Biochemist: The target is Protein yippee-like, from Bilateria: QPRLTRGATFRSYLPRCHRTYSCVHCRAHLAKHDELISKSFQGSHGRAYLFNSVVNVGCGPAEQRLLLTGLHSVADIFCESCKTTLGWKYEQAFETSQKYKEGKYIIEMSHMVKDNGWD

The starting antibody Fv is: VH: EVQLVQSGAEVKKPGSSVKVSCKASGGSFRNSTFSWVRQAPGQGLEWMGGIILILGTTNYAQKFQGRVTITADESTSTAYMELSSLRSEDTAVYYCARNNLKGYYINLGIMSWGQGTLVTVSS VL: NFMLTQPHSVSESPGKTVTISCTRSSGSIGLNSVYWYQQRPGSAPTTVIYRTTYRPSGVPDRFSGSIDSSSNSASLTISGLKTEDEADYYCQSFDFSLLVGVFGGGTKLTVL

Backbone model:
């Protein structure tokens, strides 16, 4: 069933029948499991997942970072509702083999919980 | 807790070379970035170069290009800096400096400093 | 390459607040991160701010870092000054495509 958070700053609804991830702090919906590209990333606080799209997420300013896979420009992302830091968005990848990440989102596992559809 | 212990003070003649060692403990050696920073008497900090172990790359400040060689030995957890063709102007304290990979991105700043090695170049 | 410009010296009374600036000559200071180091006389430097605004464990919360994008500068702010804060302070910033780091000229803080 659809689940909405009353009085929150949520801007989007995720269908109940999909497996979803929510903010660990405020339970705002963040992403559908169907949008997961890869589980094979690392953040500052452990494992991180790469998503094609997310909801209820704000972006900070872009910053250059040297990754094992080359130079990238990334912006920190945070929960729009509670402002908890979530991960980062890839703004630009300077290596051709890495350009598939551009416009995609990393959310660290420690900042999200499995919410709907995992039963 | 990361610790960096450098080799002892050295007195060198002009034209010779010096090789300073930096033994690292704590954390993953392979996930480290090492930098070498010097400070002449009464002067500020000067970056000389660094090595990014996970990438196997080195880079040097233009001023030291051709005279400095930075290496590391994973089996002994030791970083090295060798400066050749020494002049009296090379008299300084030489610092080993370290940072570690965070997540999948590399840090070029410094989180841990060695105690410094005084190198005196005089006849 | 680029340069980082710091004031040569600053002074302030115990209990007051001081701000030390670090202005980058080219390239965005916000894109390239800033570290701040404290060096007391006769000692090796220590890191007091990493990644522009973060404090290492053990650094008092009266130390803070910030960015002003319009002036292309970073600042180290020390509130509640103590005599033990008397030291030289250096900023460092980077060019990640060239893998170089550059230090500012340093600022001597005197606590009067």

Where does it sit?

Structural biologist: Along a target strand and the leucine-rich loop that follows. Every structure and binding effect here is predicted, not measured. H: and L: mark the heavy and light chains, each numbered sequentially; target residues have no prefix.

H:I106 and L:L31 form backbone hydrogen bonds with L66 and Q64, respectively. H:I54, H:L55 and H:I106 gather around L68, H:Y105 lies against R65 and L67, and L:F96 meets L71. L:R51 forms salt bridges with E63 and D76 but sits near positively charged R65.

Biochemist: Call the best design so far the template. In the model, does L:F96→Y tighten or loosen the complex?

Structural biologist: Neither appreciably, so the template stays. Phenylalanine rests against L71, while the more polar tyrosine only grazes Q64, L66 and L71, at no evident cost.

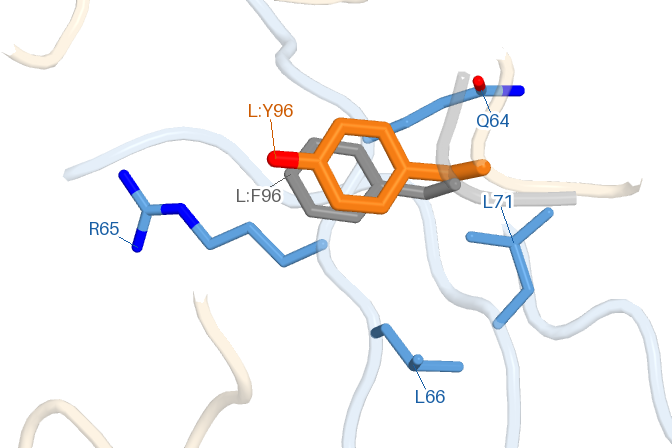
L:F96→Y beside Q64, L66 and L71, with the old side chain gray, the new one orange and target residues blue. The close-ups each come from a single predicted structure, whose polar contacts are dashed; the text follows the consensus of the predictions, so the two can differ.

Biochemist: Is predicted binding preserved with H:K102→H + H:G103→Q?

Structural biologist: No, it's reduced. Both original residues brush the target around S44. This candidate cannot be placed reliably, so contacts offer no explanation.

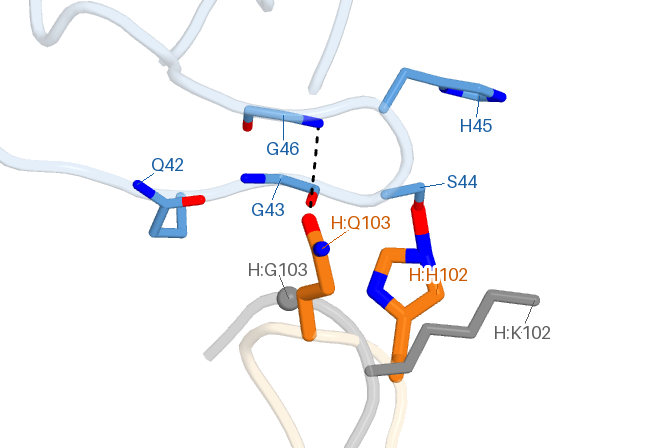
H:K102→H + H:G103→Q near G43, S44 and H45.

Biochemist: Is H:I52→M + H:G103→R an upgrade or a downgrade?

Structural biologist: A predicted downgrade. Position H:52 skims L66 either way, while arginine trades glycine's faint contact with G43 and S44 for one with L68. H:Y104 settles against G43 and S44, but H:I106 leaves L68, which may be the cost.

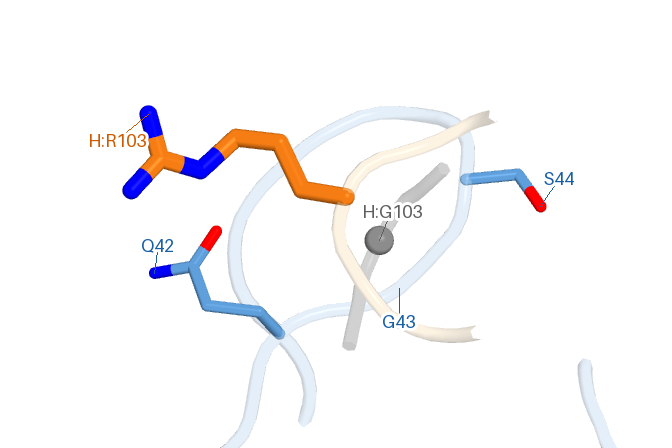
H:G103→R near Q42, G43 and S44.

Biochemist: Does H:Y104→F tighten or loosen the modelled complex?

Structural biologist: It loosens it. Tyrosine only brushes Q42, L67 and L68; phenylalanine, lacking the hydroxyl, meets F41 and forms a backbone hydrogen bond with L68. Those apparent gains leave the decline unexplained.

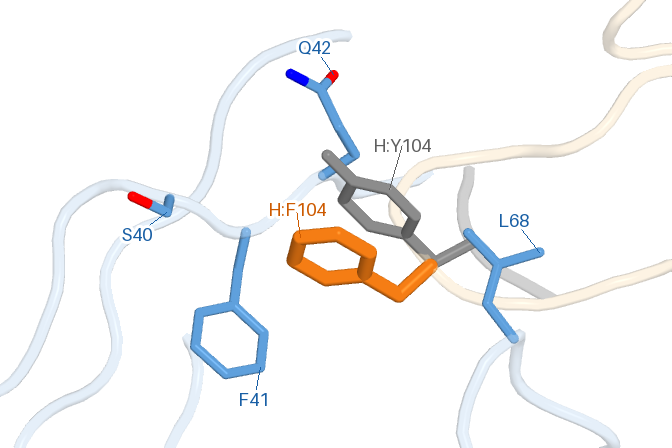
H:Y104→F near F41, Q42 and L68.

Biochemist: Does binding hold up with H:G103→E + L:L31→R?

Structural biologist: No, it's predicted to fall sharply. In the template, glycine lies by G43 and S44, and leucine contacts E63 and bonds to Q64's backbone. The candidate has no dependable pose, and neither edit can be singled out.

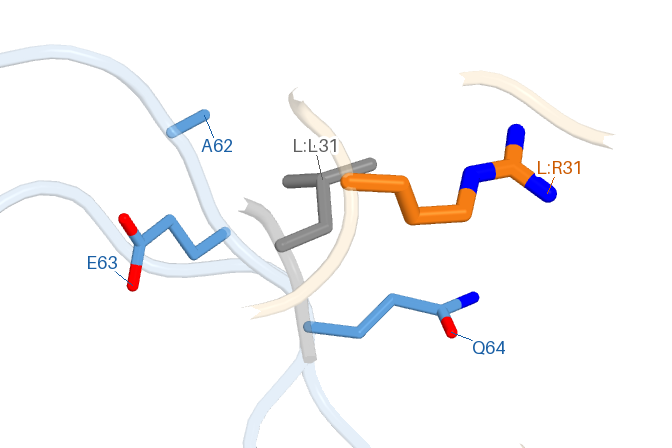
L:L31→R beside A62, E63 and Q64.

Biochemist: Upgrade or downgrade for H:Y104→W + L:L99→I?

Structural biologist: A sideways move in the predictions, so neither edit is kept. Both positions go from marginal to closer contact, tryptophan with G43 and isoleucine with L66, without a net benefit.

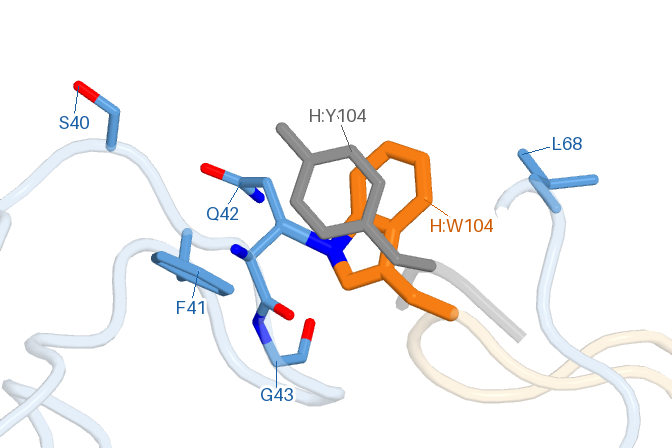
H:Y104→W near F41, G43 and L68.

Biochemist: Is the complex tighter or looser with H:Y104→L + H:Y105→H?

Structural biologist: Looser, by prediction. Removing the H:Y105 ring from R65 and L67 could matter, but the candidate's placement is too uncertain to tell.

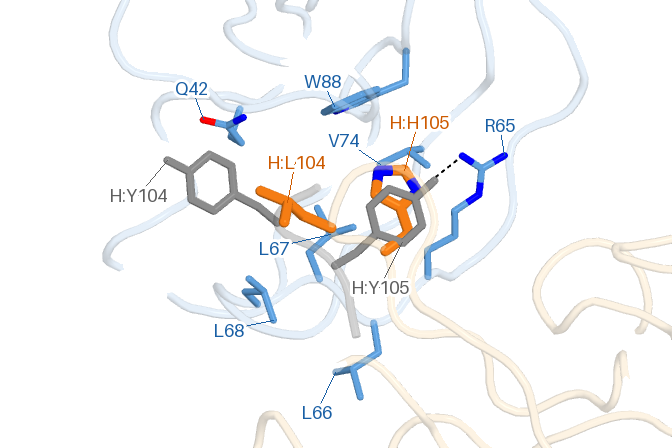
H:Y104→L + H:Y105→H near R65, L67 and L68.

Biochemist: Is predicted binding preserved with H:L101→M?

Structural biologist: Preserved and improved, making this the template. Leucine has no consistent target contact, whereas methionine reaches from CDR-H3 to L68, although H:I106 loses its own contact there. A longer, flexible nonpolar chain plausibly fits that leucine better.

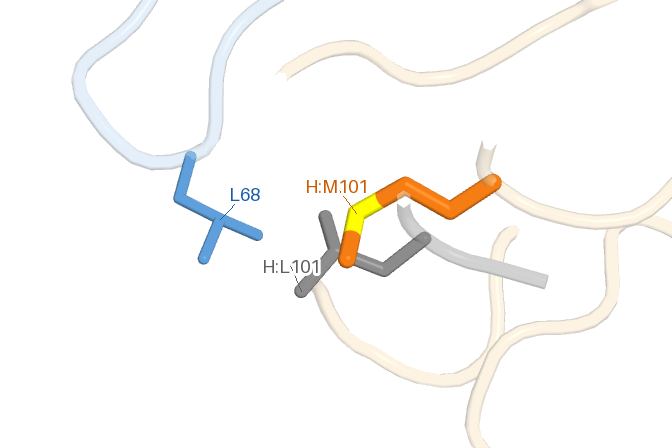
H:L101→M beside L68.

Biochemist: Is H:M101→L + H:Y104→G a step up or down?

Structural biologist: Down, in the model. In this template, H:Y104 hydrogen-bonds to R65 and nestles against R65, L67 and W88. Glycine has no side chain to do that, and the restored leucine hardly reaches L68. H:I106 regains L68, apparently without compensating.

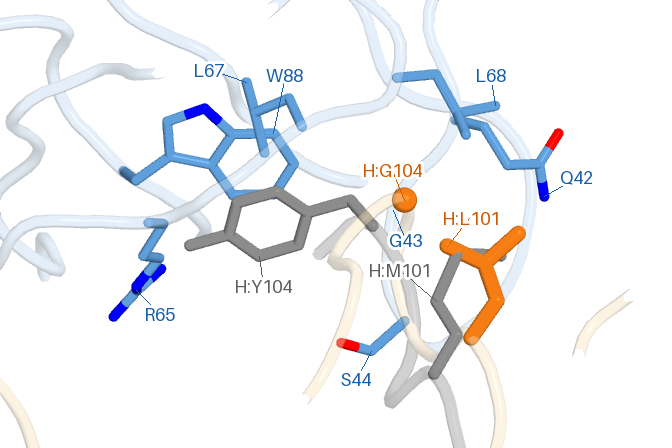
H:M101→L + H:Y104→G near R65, L67, L68 and W88.

Biochemist: Does L:L31→R + L:R51→Q tighten or loosen the modelled complex?

Structural biologist: It tightens it, and both edits join the template. L:R31 keeps the backbone bond to Q64 and adds packing there. L:R51, by now without its salt bridges, is still near R65; neutral glutamine makes no lasting contact and may relieve repulsion. Either edit could be responsible.

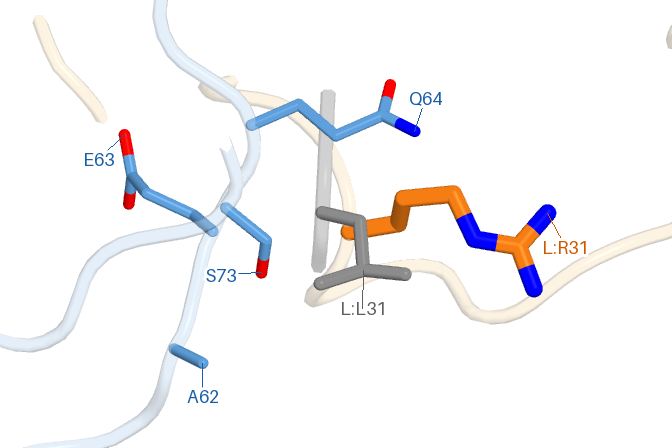
L:L31→R near E63, Q64 and S73.

Biochemist: Is predicted binding maintained with H:L55→I + L:R31→K?

Structural biologist: Yes, essentially, and the template stands. Lysine, also long and positive, reproduces arginine's contacts with Q64. Isoleucine only skims L66 and L68, where leucine rests against L68.

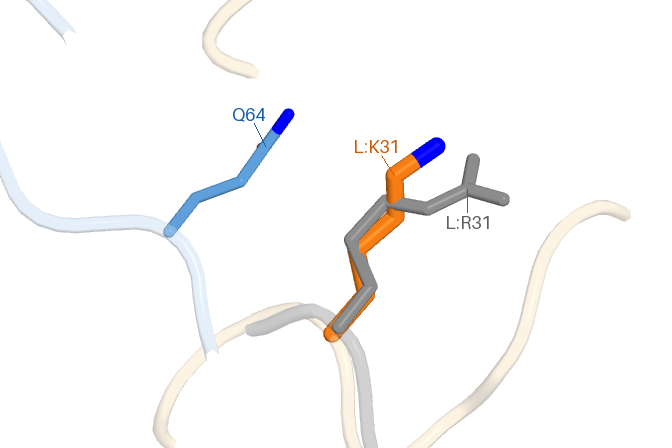
L:R31→K beside Q64.

Biochemist: Is H:L55→N + L:F96→V an upgrade or a downgrade?

Structural biologist: A large predicted downgrade. Polar asparagine gives up L68, and valine keeps L66 and L71 but exchanges Q64 for R65. H:K102 gains S44, while H:Y104 abandons R65 and W88 for F41, suggesting disruption well beyond the edited positions.

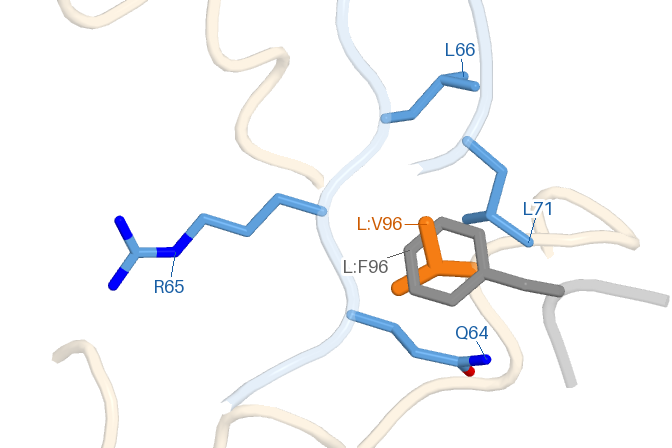
L:F96→V near Q64, R65, L66 and L71.

Biochemist: Tighter or looser with H:Y104→Q + H:I106→V?

Structural biologist: Much looser in the model. Valine retains isoleucine's backbone bond and packing with L66. Glutamine turns to Q42 and the L68 backbone, forfeiting tyrosine's hold on R65, L67 and W88. That seems the likelier cause, though the edits are not separated.

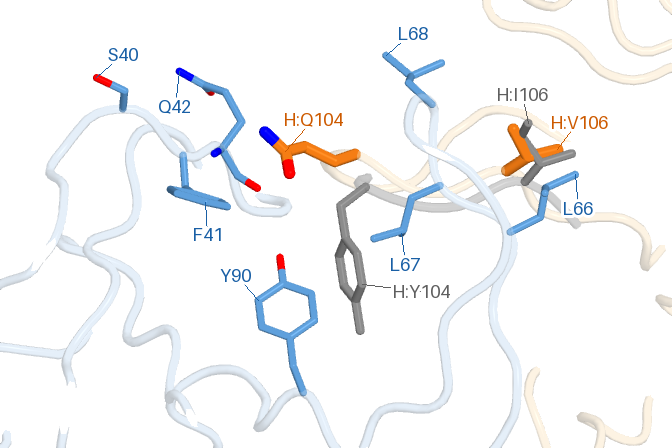
H:Y104→Q + H:I106→V near Q42, L66 and L68.

Biochemist: Is binding preserved with H:G103→L + L:F96→L?

Structural biologist: No, it's predicted to weaken. H:L103 contacts G43, where glycine merely brushes S44. L:L96 keeps Q64 and L71 but swaps L66 for R65, and a hydrogen bond from L:S33 to E63 disappears. Losing either glycine's flexibility or the aromatic ring could contribute.

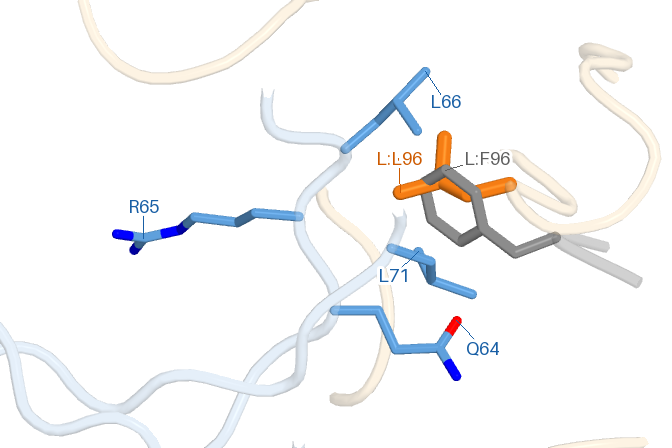
L:F96→L near Q64, R65, L66 and L71.

Biochemist: Does H:Y104→D + H:Y105→L upgrade or downgrade computed binding?

Structural biologist: It downgrades it. Aspartate contacts L68 and bonds to its backbone, vacating tyrosine's place by R65 and W88. H:L105 keeps R65 and adds L67, and H:I106 gains L67 and L68, but that seemingly cannot replace the rings.

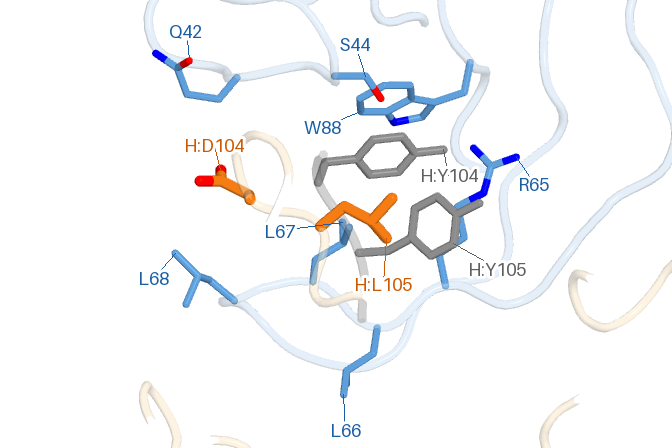
H:Y104→D + H:Y105→L near R65, L67, L68 and W88.

Biochemist: Does H:I106→Y + L:R31→Y tighten or loosen the predicted complex?

Structural biologist: It loosens it. Both backbone bonds survive, but L:Y31 lacks arginine's packing against Q64. H:Y106 spreads from L66 onto L67 and L68, while H:I54 and H:M101 lose L68, perhaps crowded out by the ring.

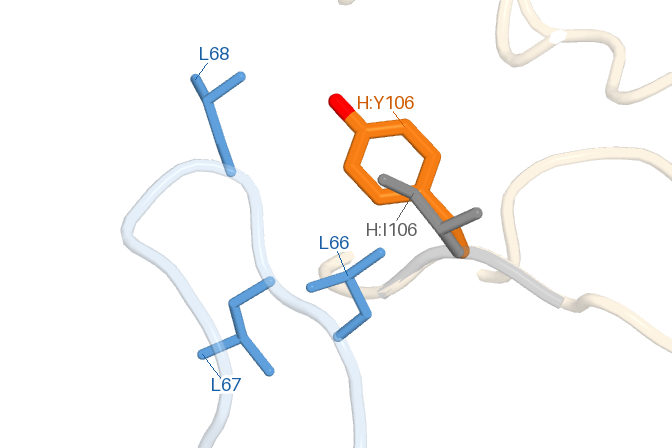
H:I106→Y beside L66, L67 and L68.

Biochemist: Is predicted binding preserved with H:N99→E + H:I106→M?

Structural biologist: Preserved and improved, so this candidate becomes the template. Neither residue at H:99 contacts the target consistently, and methionine keeps the backbone bond to L66 without isoleucine's packing. The contacts do not explain the gain.

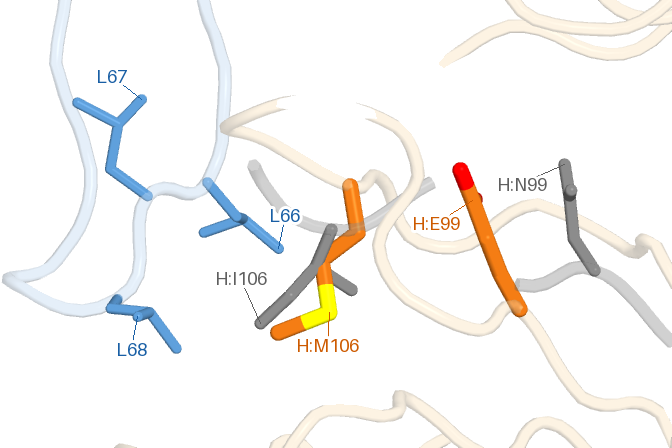
H:N99→E + H:I106→M with L66, L67 and L68.

Biochemist: Which design comes out best overall?

Structural biologist: The one carrying H:N99→E + H:L101→M + H:I106→M + L:L31→R + L:R51→Q. It has a confidently modelled interface and far better predicted binding than the start: VH: EVQLVQSGAEVKKPGSSVKVSCKASGGSFRNSTFSWVRQAPGQGLEWMGGIILILGTTNYAQKFQGRVTITADESTSTAYMELSSLRSEDTAVYYCARENMKGYYMNLGIMSWGQGTLVTVSS VL: NFMLTQPHSVSESPGKTVTISCTRSSGSIGRNSVYWYQQRPGSAPTTVIYQTTYRPSGVPDRFSGSIDSSSNSASLTISGLKTEDEADYYCQSFDFSLLVGVFGGGTKLTVL

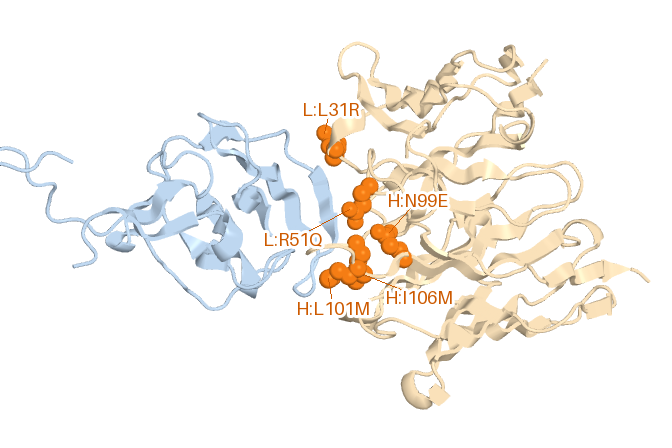
The whole final complex, with the target pale blue, the binder pale orange and side chains that differ from the start as orange spheres.

Biochemist: So what does this target want from a binder?

Structural biologist: The predictions favor backbone pairing with its strand, from L:31 to Q64 and from H:106 to L66. Those bonds also persist in poorer candidates, so side chains matter: long, positive arginine or lysine appears to suit L:31, and methionine or isoleucine H:106. In the best design, L:N32 and L:S33 add hydrogen bonds to Q64 and E63.

They also favor nonpolar cover for the target's leucines, with H:M101 and H:I54 on L68, H:I52 on L66, and an aromatic ring at L:96 by L66 and L71. Methionine at H:101 is the only improvement shown by an edit on its own. Tyrosine suits H:104, where it ends up against R65, L67, V74 and W88 and hydrogen-bonds to R65 and D76, while H:Y105 also flanks R65. Neutral glutamine at L:51 and glutamate at H:99 each accompany a gain.

Candidates fare worse with a nonaromatic residue at H:104 or L:96, phenylalanine at H:104, a replacement for H:G103, polar asparagine at H:55 or bulky tyrosine at H:106. Most of those warnings come from paired edits and deserve caution: L:L31→R appears in both a steep predicted loss and a gain, with a different partner and template each time.